The target is small ribosomal subunit protein bS6 from Clostridia.

Target sequence: MDKYEILYIIRCDVEDDRKNAIVEKFENLVGTLGGTVDTLDKWGLKKFAYEIGKQNEGYYVLMNVTCSKEAQAEIDRQMRNDETILRQMIIKK

Starting nanobody, numbered sequentially along the chain: QVQLVESGGGLVQVGGSLRLSCVVSGSISSLYPAGWYRQAPGKRREMVADIMFTGDTYYAGSVKGRFTISRDNAKKTSYLQMNNVKPEDTGVYYCRLLAPDEYWGQGTQVTVSS

Here is the predicted structure of the unmutated complex.
């Protein structure tokens, strides 16, 4: 089990209730994969300096998690395949 | 409290090179977007270069091929390498950081002379 920092951006054009559901989805996924969410910080809606996915802004979420290398890889895979996620990055702390 | 301090500005001859640095102090995420903006006298502040937390880079058309943004997360520092500078590059250069709030440095002057 190692500590990871995960930053991801949700599309700005999804409704607030859906944004909350997406945050909960990935928070629950950490637990499902045997990890722990140590902190979760919703940075909120932020404007981009350039267009990303035809969006001018996105909803940023930061998680600090404790999980296996395999779990963080699966989280990364699911984020890459989720059409509501514009960008994500996971780094080991 | 997050603070940004730019350095490396000054006088540079046309065609020359200059490297700007922006050191971030305070408690921040290791994953943060960073950017460089500039403002010439009588003009609006404009984006020069941006680096996403994923490492992807973006540049204003006027600087593509001449400027390079980079960062060193361990040192909490972003860099703007300015090559083949032109008179129109003259201005005050500001670093910008988002984590989670927007932060700006106080600026560093770059003056390009012939």
């Amino acid at each position: 089990m190692d500590k990871y920092e995960i930053l991801y951006i949700i599309r700005c054009d999804v409704e607030d209730d859906r944004k909350n559901a997406i945050v909960e989805k990935f928070e629950n996924l950490v637990g499902t994969l045997g990890g722990t969410v140590d902190t979760l910080d919703k940075w909120g809606l932020k404007k981009f300096a350039y267009e990303i996915g035809k969006q001018n802004e996105g909803y940023y979420v930061l998680m600090n998690v404790t999980c296996s290398k395999e779990a963080q890889a699966e989280i990364d895979r699911q984020m890459r395949n989720d059409e509501t996620i514009l960008r994500q990055m996971i780094i080991k702390k | 409290q997050v603070q940004l301090v730019e350095s490396g500005g000054g006088l540079v001859q046309v065609g020359g090179s200059l490297r700007l640095s922006c050191v971030v102090s305070g408690s921040i995420s290791s994953l943060y977007p960073a950017g460089w903006y500039r403002q010439a006298p009588g003009k609006r502040r404009e984006m020069v270069a941006d680096i996403m937390f994923t490492g992807d880079t973006y540049y204003a058309g006027s600087v593509k091929g001449r400027f390079t943004i980079s960062r060193d997360n361990a040192k909490k520092t972003s860099y703007l390498q300015m090559n083949n500078v032109k008179p129109e590059d003259t201005g005050v250069y500001y670093c910008r950081l988002l984590a989670p709030d927007e932060y700006w440095g106080q600026g560093t002057q770059v003056t390009v002379s012939s």

All structures and binding effects here are computed rather than measured, and may be mistaken.

## Variant 1: D50L

Asp50, in the binder's CDR2, lies against the target's Tyr50 and hydrogen-bonds to it. D50L is expected to lower affinity sharply relative to the starting design. The variant has no reliable modelled pose, so the cause is uncertain, but this spot may suit a short polar side chain better than a hydrophobic one.

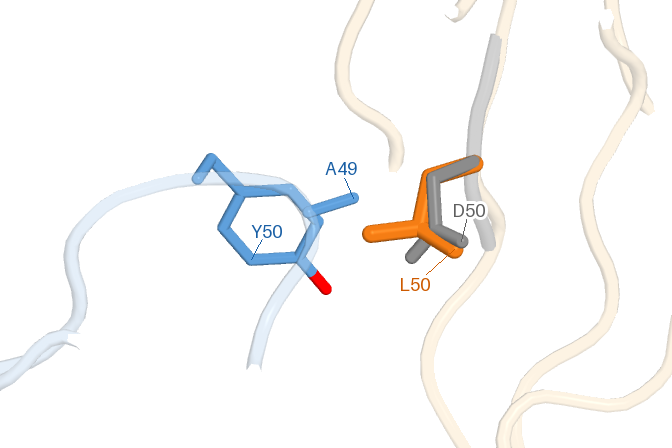
D50L overlaid on the earlier pose, with the old side chain gray, the new one orange, and target residues Ala49 and Tyr50 blue. These views use one predicted model apiece and draw its polar contacts as dashes; only those that persist from model to model count as bonds in the text.

## Variant 2: F53H

The binder's Phe53, also in CDR2, covers a patch of target sheet formed by Leu7, Ile9, Tyr60, Arg87, Gln88 and Met89. F53H is predicted to render the binder far less potent at binding the target. No dependable placement emerges. Histidine is smaller and more polar, and probably makes a poor cover for this largely nonpolar surface.

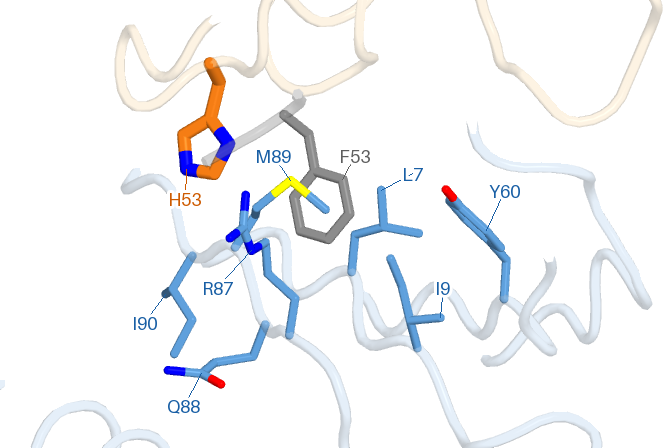
F53H among target residues Leu7, Ile9, Tyr60, Arg87, Gln88 and Met89.

## Variant 3: S29G, L31I, D56N, Y58F

In the binder's CDR1, Ser29 hydrogen-bonds to target Glu5, and Leu31 touches target Glu5, Leu7, Met89 and Ile91. In CDR2, Asp56 forms a salt bridge with target Arg87, and Tyr58 rests on target Tyr50. As I read the prediction, these mutations together are a large loss for binding. The complex is too uncertain to show new contacts. Removing polar groups and reshaping the leucine could both matter, but no mutation can be singled out.

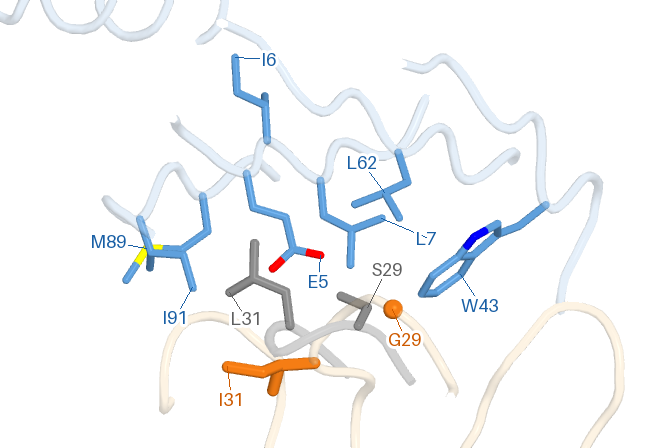
L31I and S29G overlaid on the earlier pose, near target Glu5, Leu7, Trp43, Met89 and Ile91.

## Variant 4: Y58L

Here the binder's Tyr58, which leans on target Tyr50, changes alone. For Y58L, the predicted direction of binding is steeply downward. The leucine cannot be placed with confidence. A likely explanation is that it lacks the reach and flat face that an aromatic ring offers the target's loop.

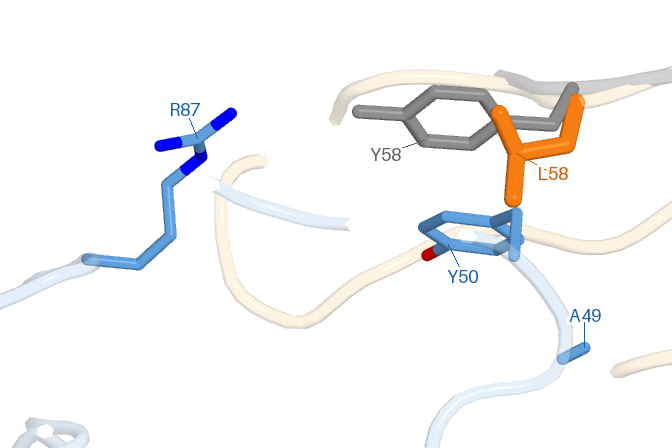
Y58L overlaid on the earlier pose, beside target Ala49, Tyr50 and Arg87.

## Variant 5: D56G

The binder's Asp56 pairs its negative charge with target Arg87. The computed binding call for D56G is a large loss, so the starting design remains the best design so far. There is no trustworthy pose to inspect. Glycine cannot form the salt bridge and may also loosen CDR2, and either effect could be responsible.

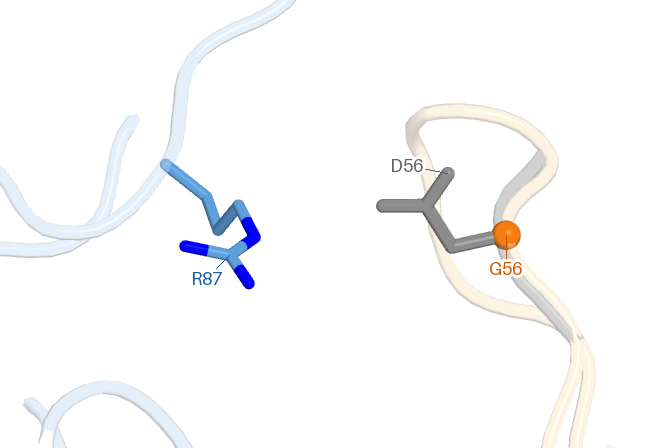
D56G overlaid on the earlier pose, opposite target Arg87.

## Variant 6: S30V

Ser30, in the binder's CDR1, makes a backbone hydrogen bond to target Glu5. S30V is expected to leave affinity about intact, and is not carried forward. Valine keeps the bond, which plausibly depends little on the side chain. Binder Ser29 gains contact with target Leu62, while binder Leu31 loses its packing against target Glu5. The hydrogen bond from binder Asp50 to target Tyr50 also disappears, suggesting that its loss alone would not explain D50L.

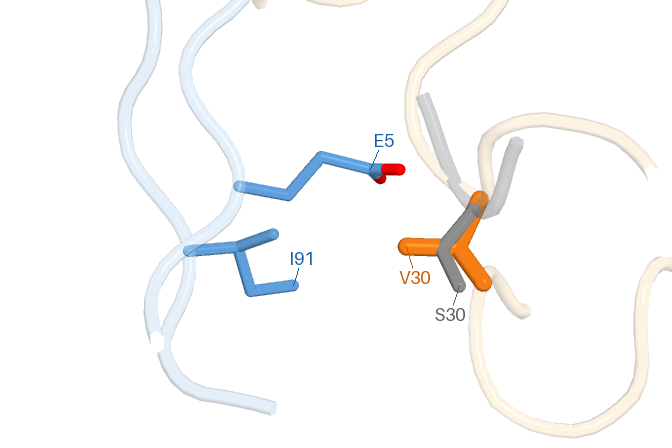
S30V beside target Glu5 and Ile91.

## Variant 7: I28G, S29A, Y59F, P100K

The binder's Ile28 (CDR1) and Tyr59 (CDR2) have no consistent target contact, and its Ser29 hydrogen-bonds to target Glu5. Pro100, in CDR3, touches target Trp43 and makes a backbone hydrogen bond to target Lys46. The combination is predicted to render the binder more potent at binding, and it becomes the best design so far.

Binder Lys100 keeps the proline's contacts and adds packing and a salt bridge with target Asp41. Binder Ala29 settles against target Trp43, while binder Phe59 still has no lasting partner. New backbone hydrogen bonds link binder Gly28, Leu31 and Ala99 to target Lys93, Glu5 and Lys46, respectively. Target Tyr60 gains contact with binder Pro33 and loses it with binder Leu98. The new charge pair is an appealing explanation, but its share cannot be separated from the rest.

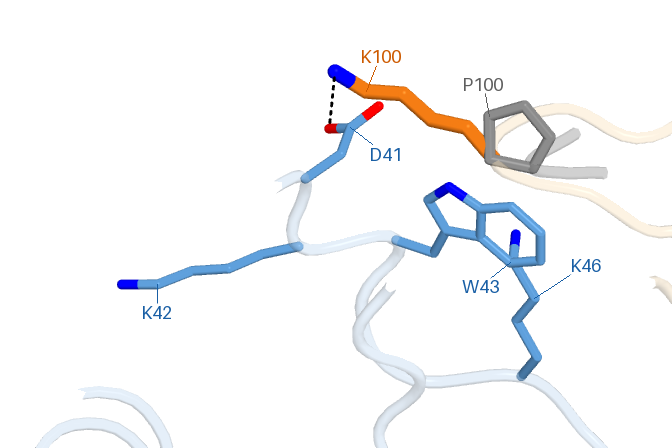
P100K with target Asp41, Lys42, Trp43 and Lys46.

## Variant 8: F53W, Y58W, A99Y, K100W

Binder Phe53 sits on the target patch around Leu7 and Met89, and binder Tyr58 on target Tyr50. In CDR3, Ala99 and Lys100 both engage target Trp43 and Lys46, with the binder's lysine also pairing with target Asp41. I read this set as a large predicted loss against the best design so far. No convincing complex results. The larger rings may crowd the interface, and tryptophan cannot replace the lysine's charge, but the individual effects are unknown.

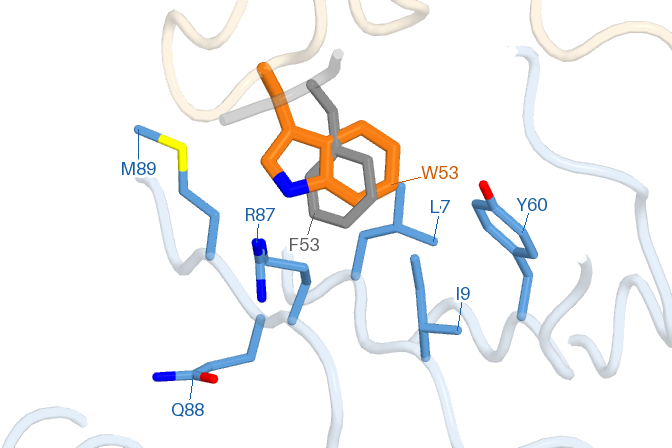
F53W overlaid on the earlier pose, among target Leu7, Ile9, Tyr60 and Met89.

## Variant 9: M52A

Met52, in the binder's CDR2, only grazes target Ile9, Tyr50, Ile52 and Tyr60. For M52A, modelled binding heads sharply downward. The pose becomes uncertain, and such light contacts do not explain so large an effect. Methionine may fill space between the chains or support the loop that carries binder Phe53.

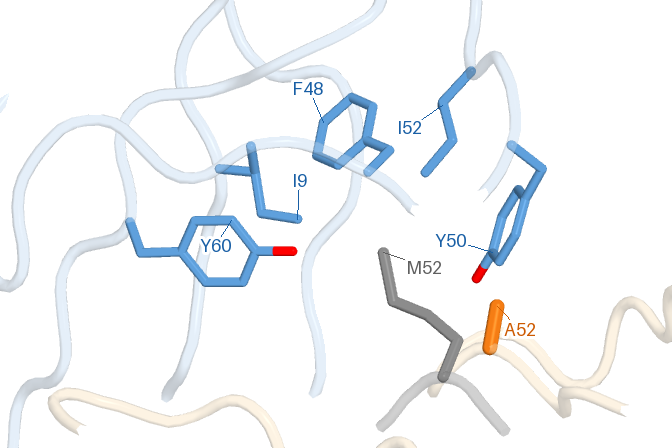
M52A near target Ile9, Phe48, Tyr50, Ile52 and Tyr60.

## Variant 10: G28I

This mutation restores the binder's original isoleucine in place of Gly28, which makes a backbone hydrogen bond to target Lys93. The predicted binding call for G28I is a gain, and it is carried forward alongside S29A, Y59F and P100K.

Binder Ile28 gives up that bond and finds no stable target partner, although binder Ala29 now reaches target Leu62. The isoleucine's own contacts therefore do not account for the gain. Being less flexible than glycine, it may help CDR1 hold its shape.

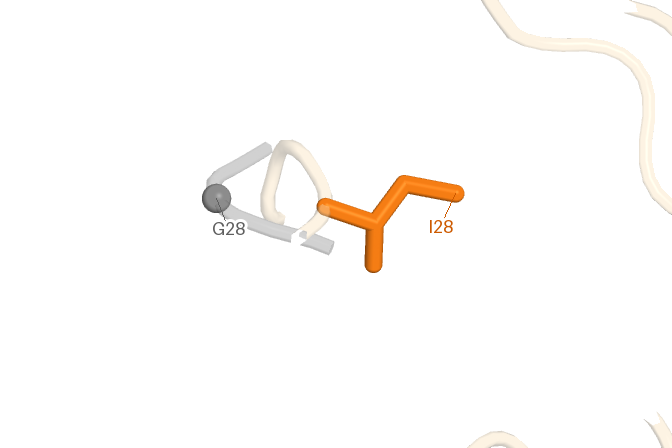
G28I, with no target residue close enough to be drawn.

## Variant 11: L31S

The binder's Leu31 nestles against target Glu5, Leu7, Met89 and Ile91, and makes a backbone hydrogen bond to that glutamate. L31S is expected to lower affinity greatly. Serine retains the hydrogen bond but packs only against target Ile91. Binder Pro33 also leaves target Tyr60, while binder Met52 picks up target Ile52. Since the backbone bond survives, the lost hydrophobic coverage is the likely cause.

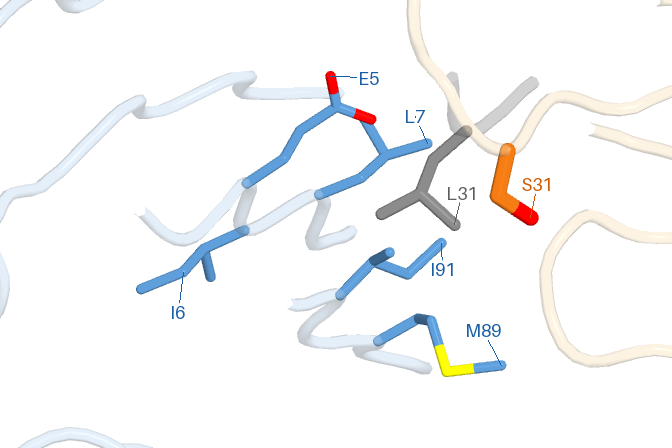
L31S with target Glu5, Leu7, Met89 and Ile91.

## Variant 12: D50M, T54A, Y58F, K100A

Binder Asp50 touches target Ala49 and Tyr50, hydrogen-bonding to the latter. Binder Thr54 and Tyr58 lie against target Arg87 and Tyr50, respectively, and binder Lys100 engages target Asp41, Trp43 and Lys46. Together, the mutations are predicted to render the binder much less potent at binding. New contacts cannot be assigned reliably. Each mutation strips away a charge or a hydroxyl, so the loss of polar interactions may be cumulative.

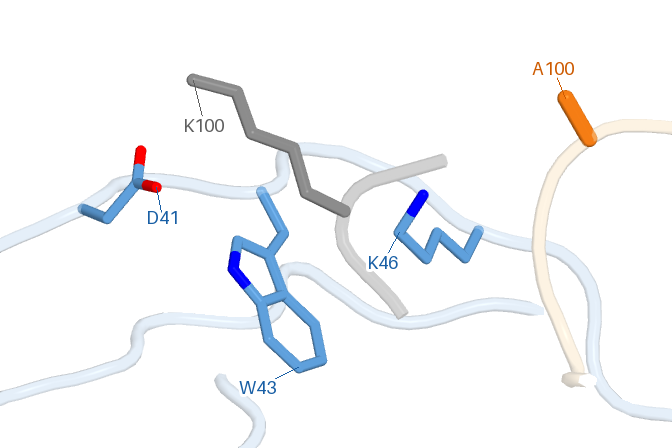
K100A overlaid on the earlier pose, near target Asp41, Trp43 and Lys46.

## Variant 13: S30D, L31I, M52W, F53I

Binder Ser30 and Leu31 make backbone hydrogen bonds to target Glu5, and binder Met52 touches target Ile9. The binder's Leu31 and Phe53 share the hydrophobic surface around target Leu7 and Met89. The way I see the prediction, this combination is a heavy loss for binding.

Binder Asp30 forms a salt bridge with target Lys93 but brings its negative charge close to target Glu5. Binder Ile31 keeps the leucine's contacts, and binder Trp52 spreads onto target Ile52, Arg87 and Met89 while hydrogen-bonding to target Tyr50. Binder Ile53, however, reaches only target Met89 and Ile91, and binder Ala29 and Pro33 lose their packing. The missing phenyl ring and the charge repulsion may outweigh the added contacts, though neither is isolated here.

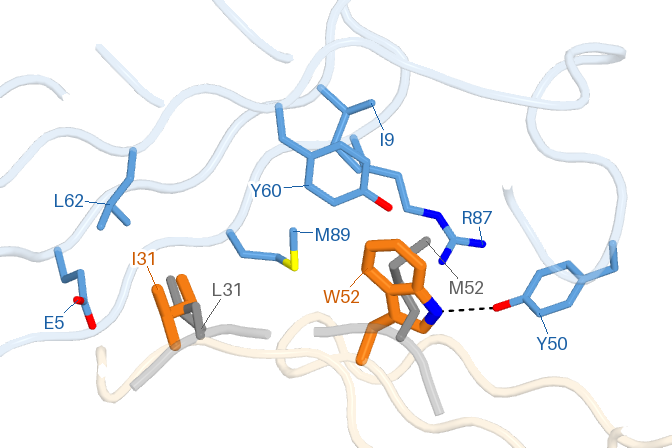
L31I and M52W with target Glu5, Ile9, Tyr50, Arg87 and Met89.

## Variant 14: F53I, T54V, Y58A, L98V

Binder Phe53 spans the target sheet, while binder Thr54, Tyr58 and Leu98 (CDR3) touch target Arg87, Tyr50 and Lys46, respectively. In summary, predicted binding moves strongly downward with these mutations.

Binder Ile53 holds on to target Leu7, Gln88 and Met89 but loses target Ile9, Tyr60 and Arg87. The other mutated residues keep their partners, with binder Val54 adding target Met89. Binder Met52 gains target Phe48 and Ile52, and binder Asp50 loses its hydrogen bond. Reduced aromatic surface is a plausible cause, consistent with F53H and Y58L.

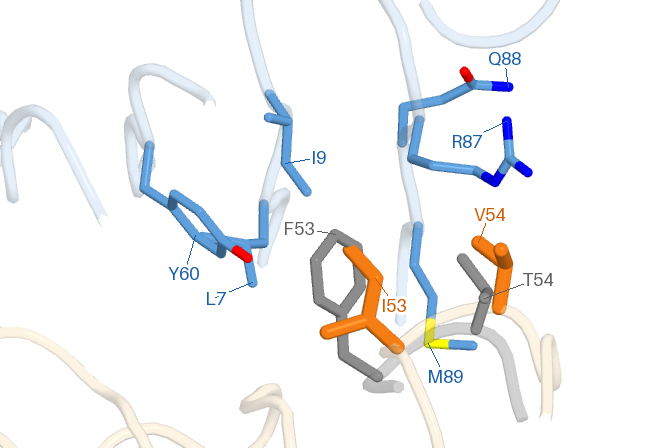
F53I and T54V with target Leu7, Ile9, Tyr60, Arg87, Gln88 and Met89.

## Variant 15: S30Q

The binder's Ser30 meets target Glu5 through a backbone hydrogen bond. The computed binding call for S30Q is essentially no change, so serine stays. Glutamine preserves the bond and adds contact with target Ile91, to no evident benefit. As with valine, the backbone seems to matter more than the neutral side chain it carries.

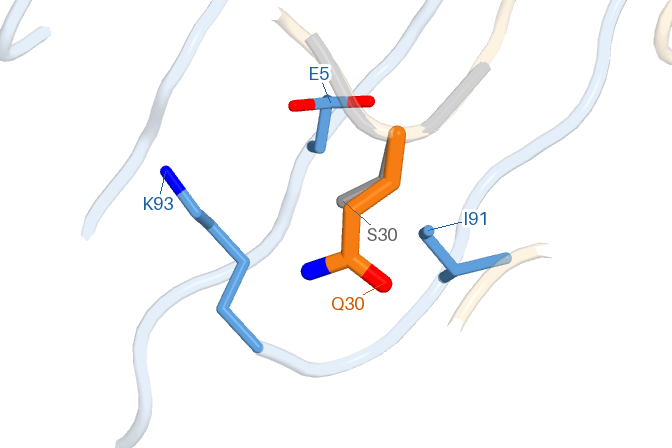
S30Q near target Glu5, Ile91 and Lys93.

## Variant 16: P33D

Pro33, in the binder's CDR1, rests against target Tyr60. P33D is expected to raise affinity substantially, and joins the best design so far.

Aspartate maintains the packing and adds a hydrogen bond to the same tyrosine. Elsewhere, the binder's framework residue Met47 gains contact with target Ala49, and its Met52 and Thr54 reach target Ile52 and Met89, respectively. A carboxylate is a good acceptor for a tyrosine hydroxyl, so the gain probably reflects that pairing, perhaps with a closer fit across CDR2.

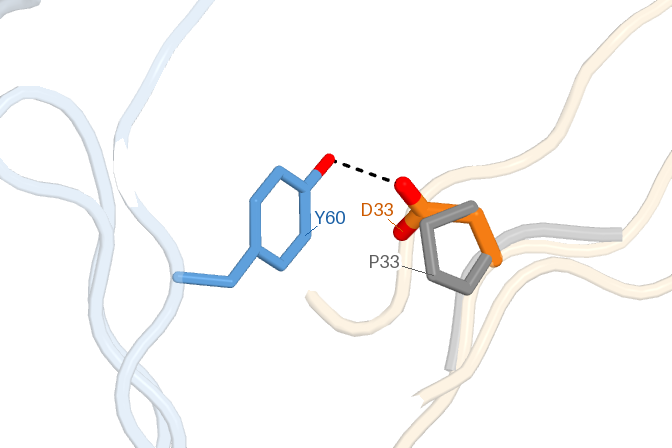
P33D beside target Tyr60.

## Variant 17: A99G

Ala99, in the binder's CDR3, touches target Trp43 and makes a backbone hydrogen bond to target Lys46. In the prediction, A99G renders the binder neither appreciably more nor less potent at binding, and alanine is retained. Glycine loses the packing but keeps the bond, which suggests that the methyl group contributes little.

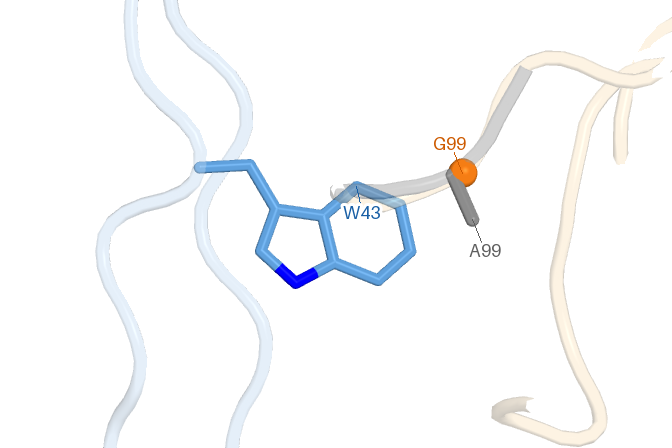
A99G beside target Trp43.

## The best design and what the predictions favor

The best design overall is variant 16, which carries S29A, P33D, Y59F and P100K. It is predicted to bind far better than the starting nanobody, and its interface is modelled with confidence.

Final sequence: QVQLVESGGGLVQVGGSLRLSCVVSGSIASLYDAGWYRQAPGKRREMVADIMFTGDTYFAGSVKGRFTISRDNAKKTSYLQMNNVKPEDTGVYYCRLLAKDEYWGQGTQVTVSS

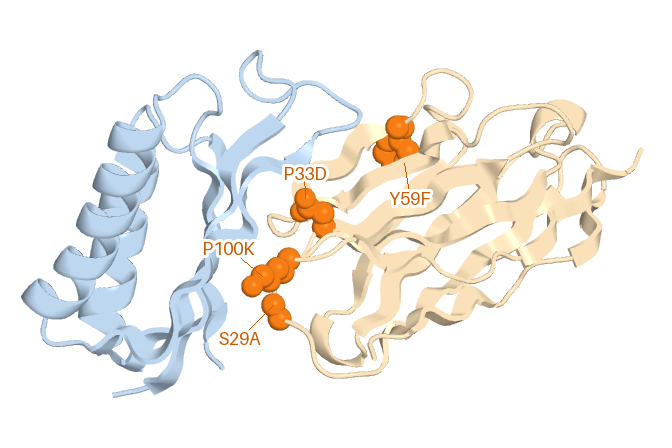
The whole final complex, with the target pale blue, the binder pale orange, and side chains that differ from the start as orange spheres.

The predictions favor a binder that covers the target's sheet around Leu7, Ile9, Met89 and Ile91 with hydrophobic side chains, namely leucine at binder position 31 and phenylalanine at 53. Binder Met52 and Tyr58 extend that cover to the target's loop around Tyr50. A smaller replacement at each of these positions, tried alone, sharply weakens predicted binding.

Around this core, the predictions favor matched polar partners: binder Asp33 for target Tyr60, binder Asp50 beside target Tyr50, and binder Asp56 for target Arg87. Binder Lys100 opposite target Asp41 also looks useful, but like S29A and Y59F, it is never tested alone. Binder position 28 favors isoleucine over glycine despite lacking a stable contact.

Binder positions 30 and 99 appear to work mainly through backbone bonds, tolerating valine or glutamine at 30 and glycine at 99. The changes to avoid, on these predictions, are shrinking the hydrophobic core or making it polar, removing the aspartates at binder positions 50 and 56, and introducing several bulky aromatics at once.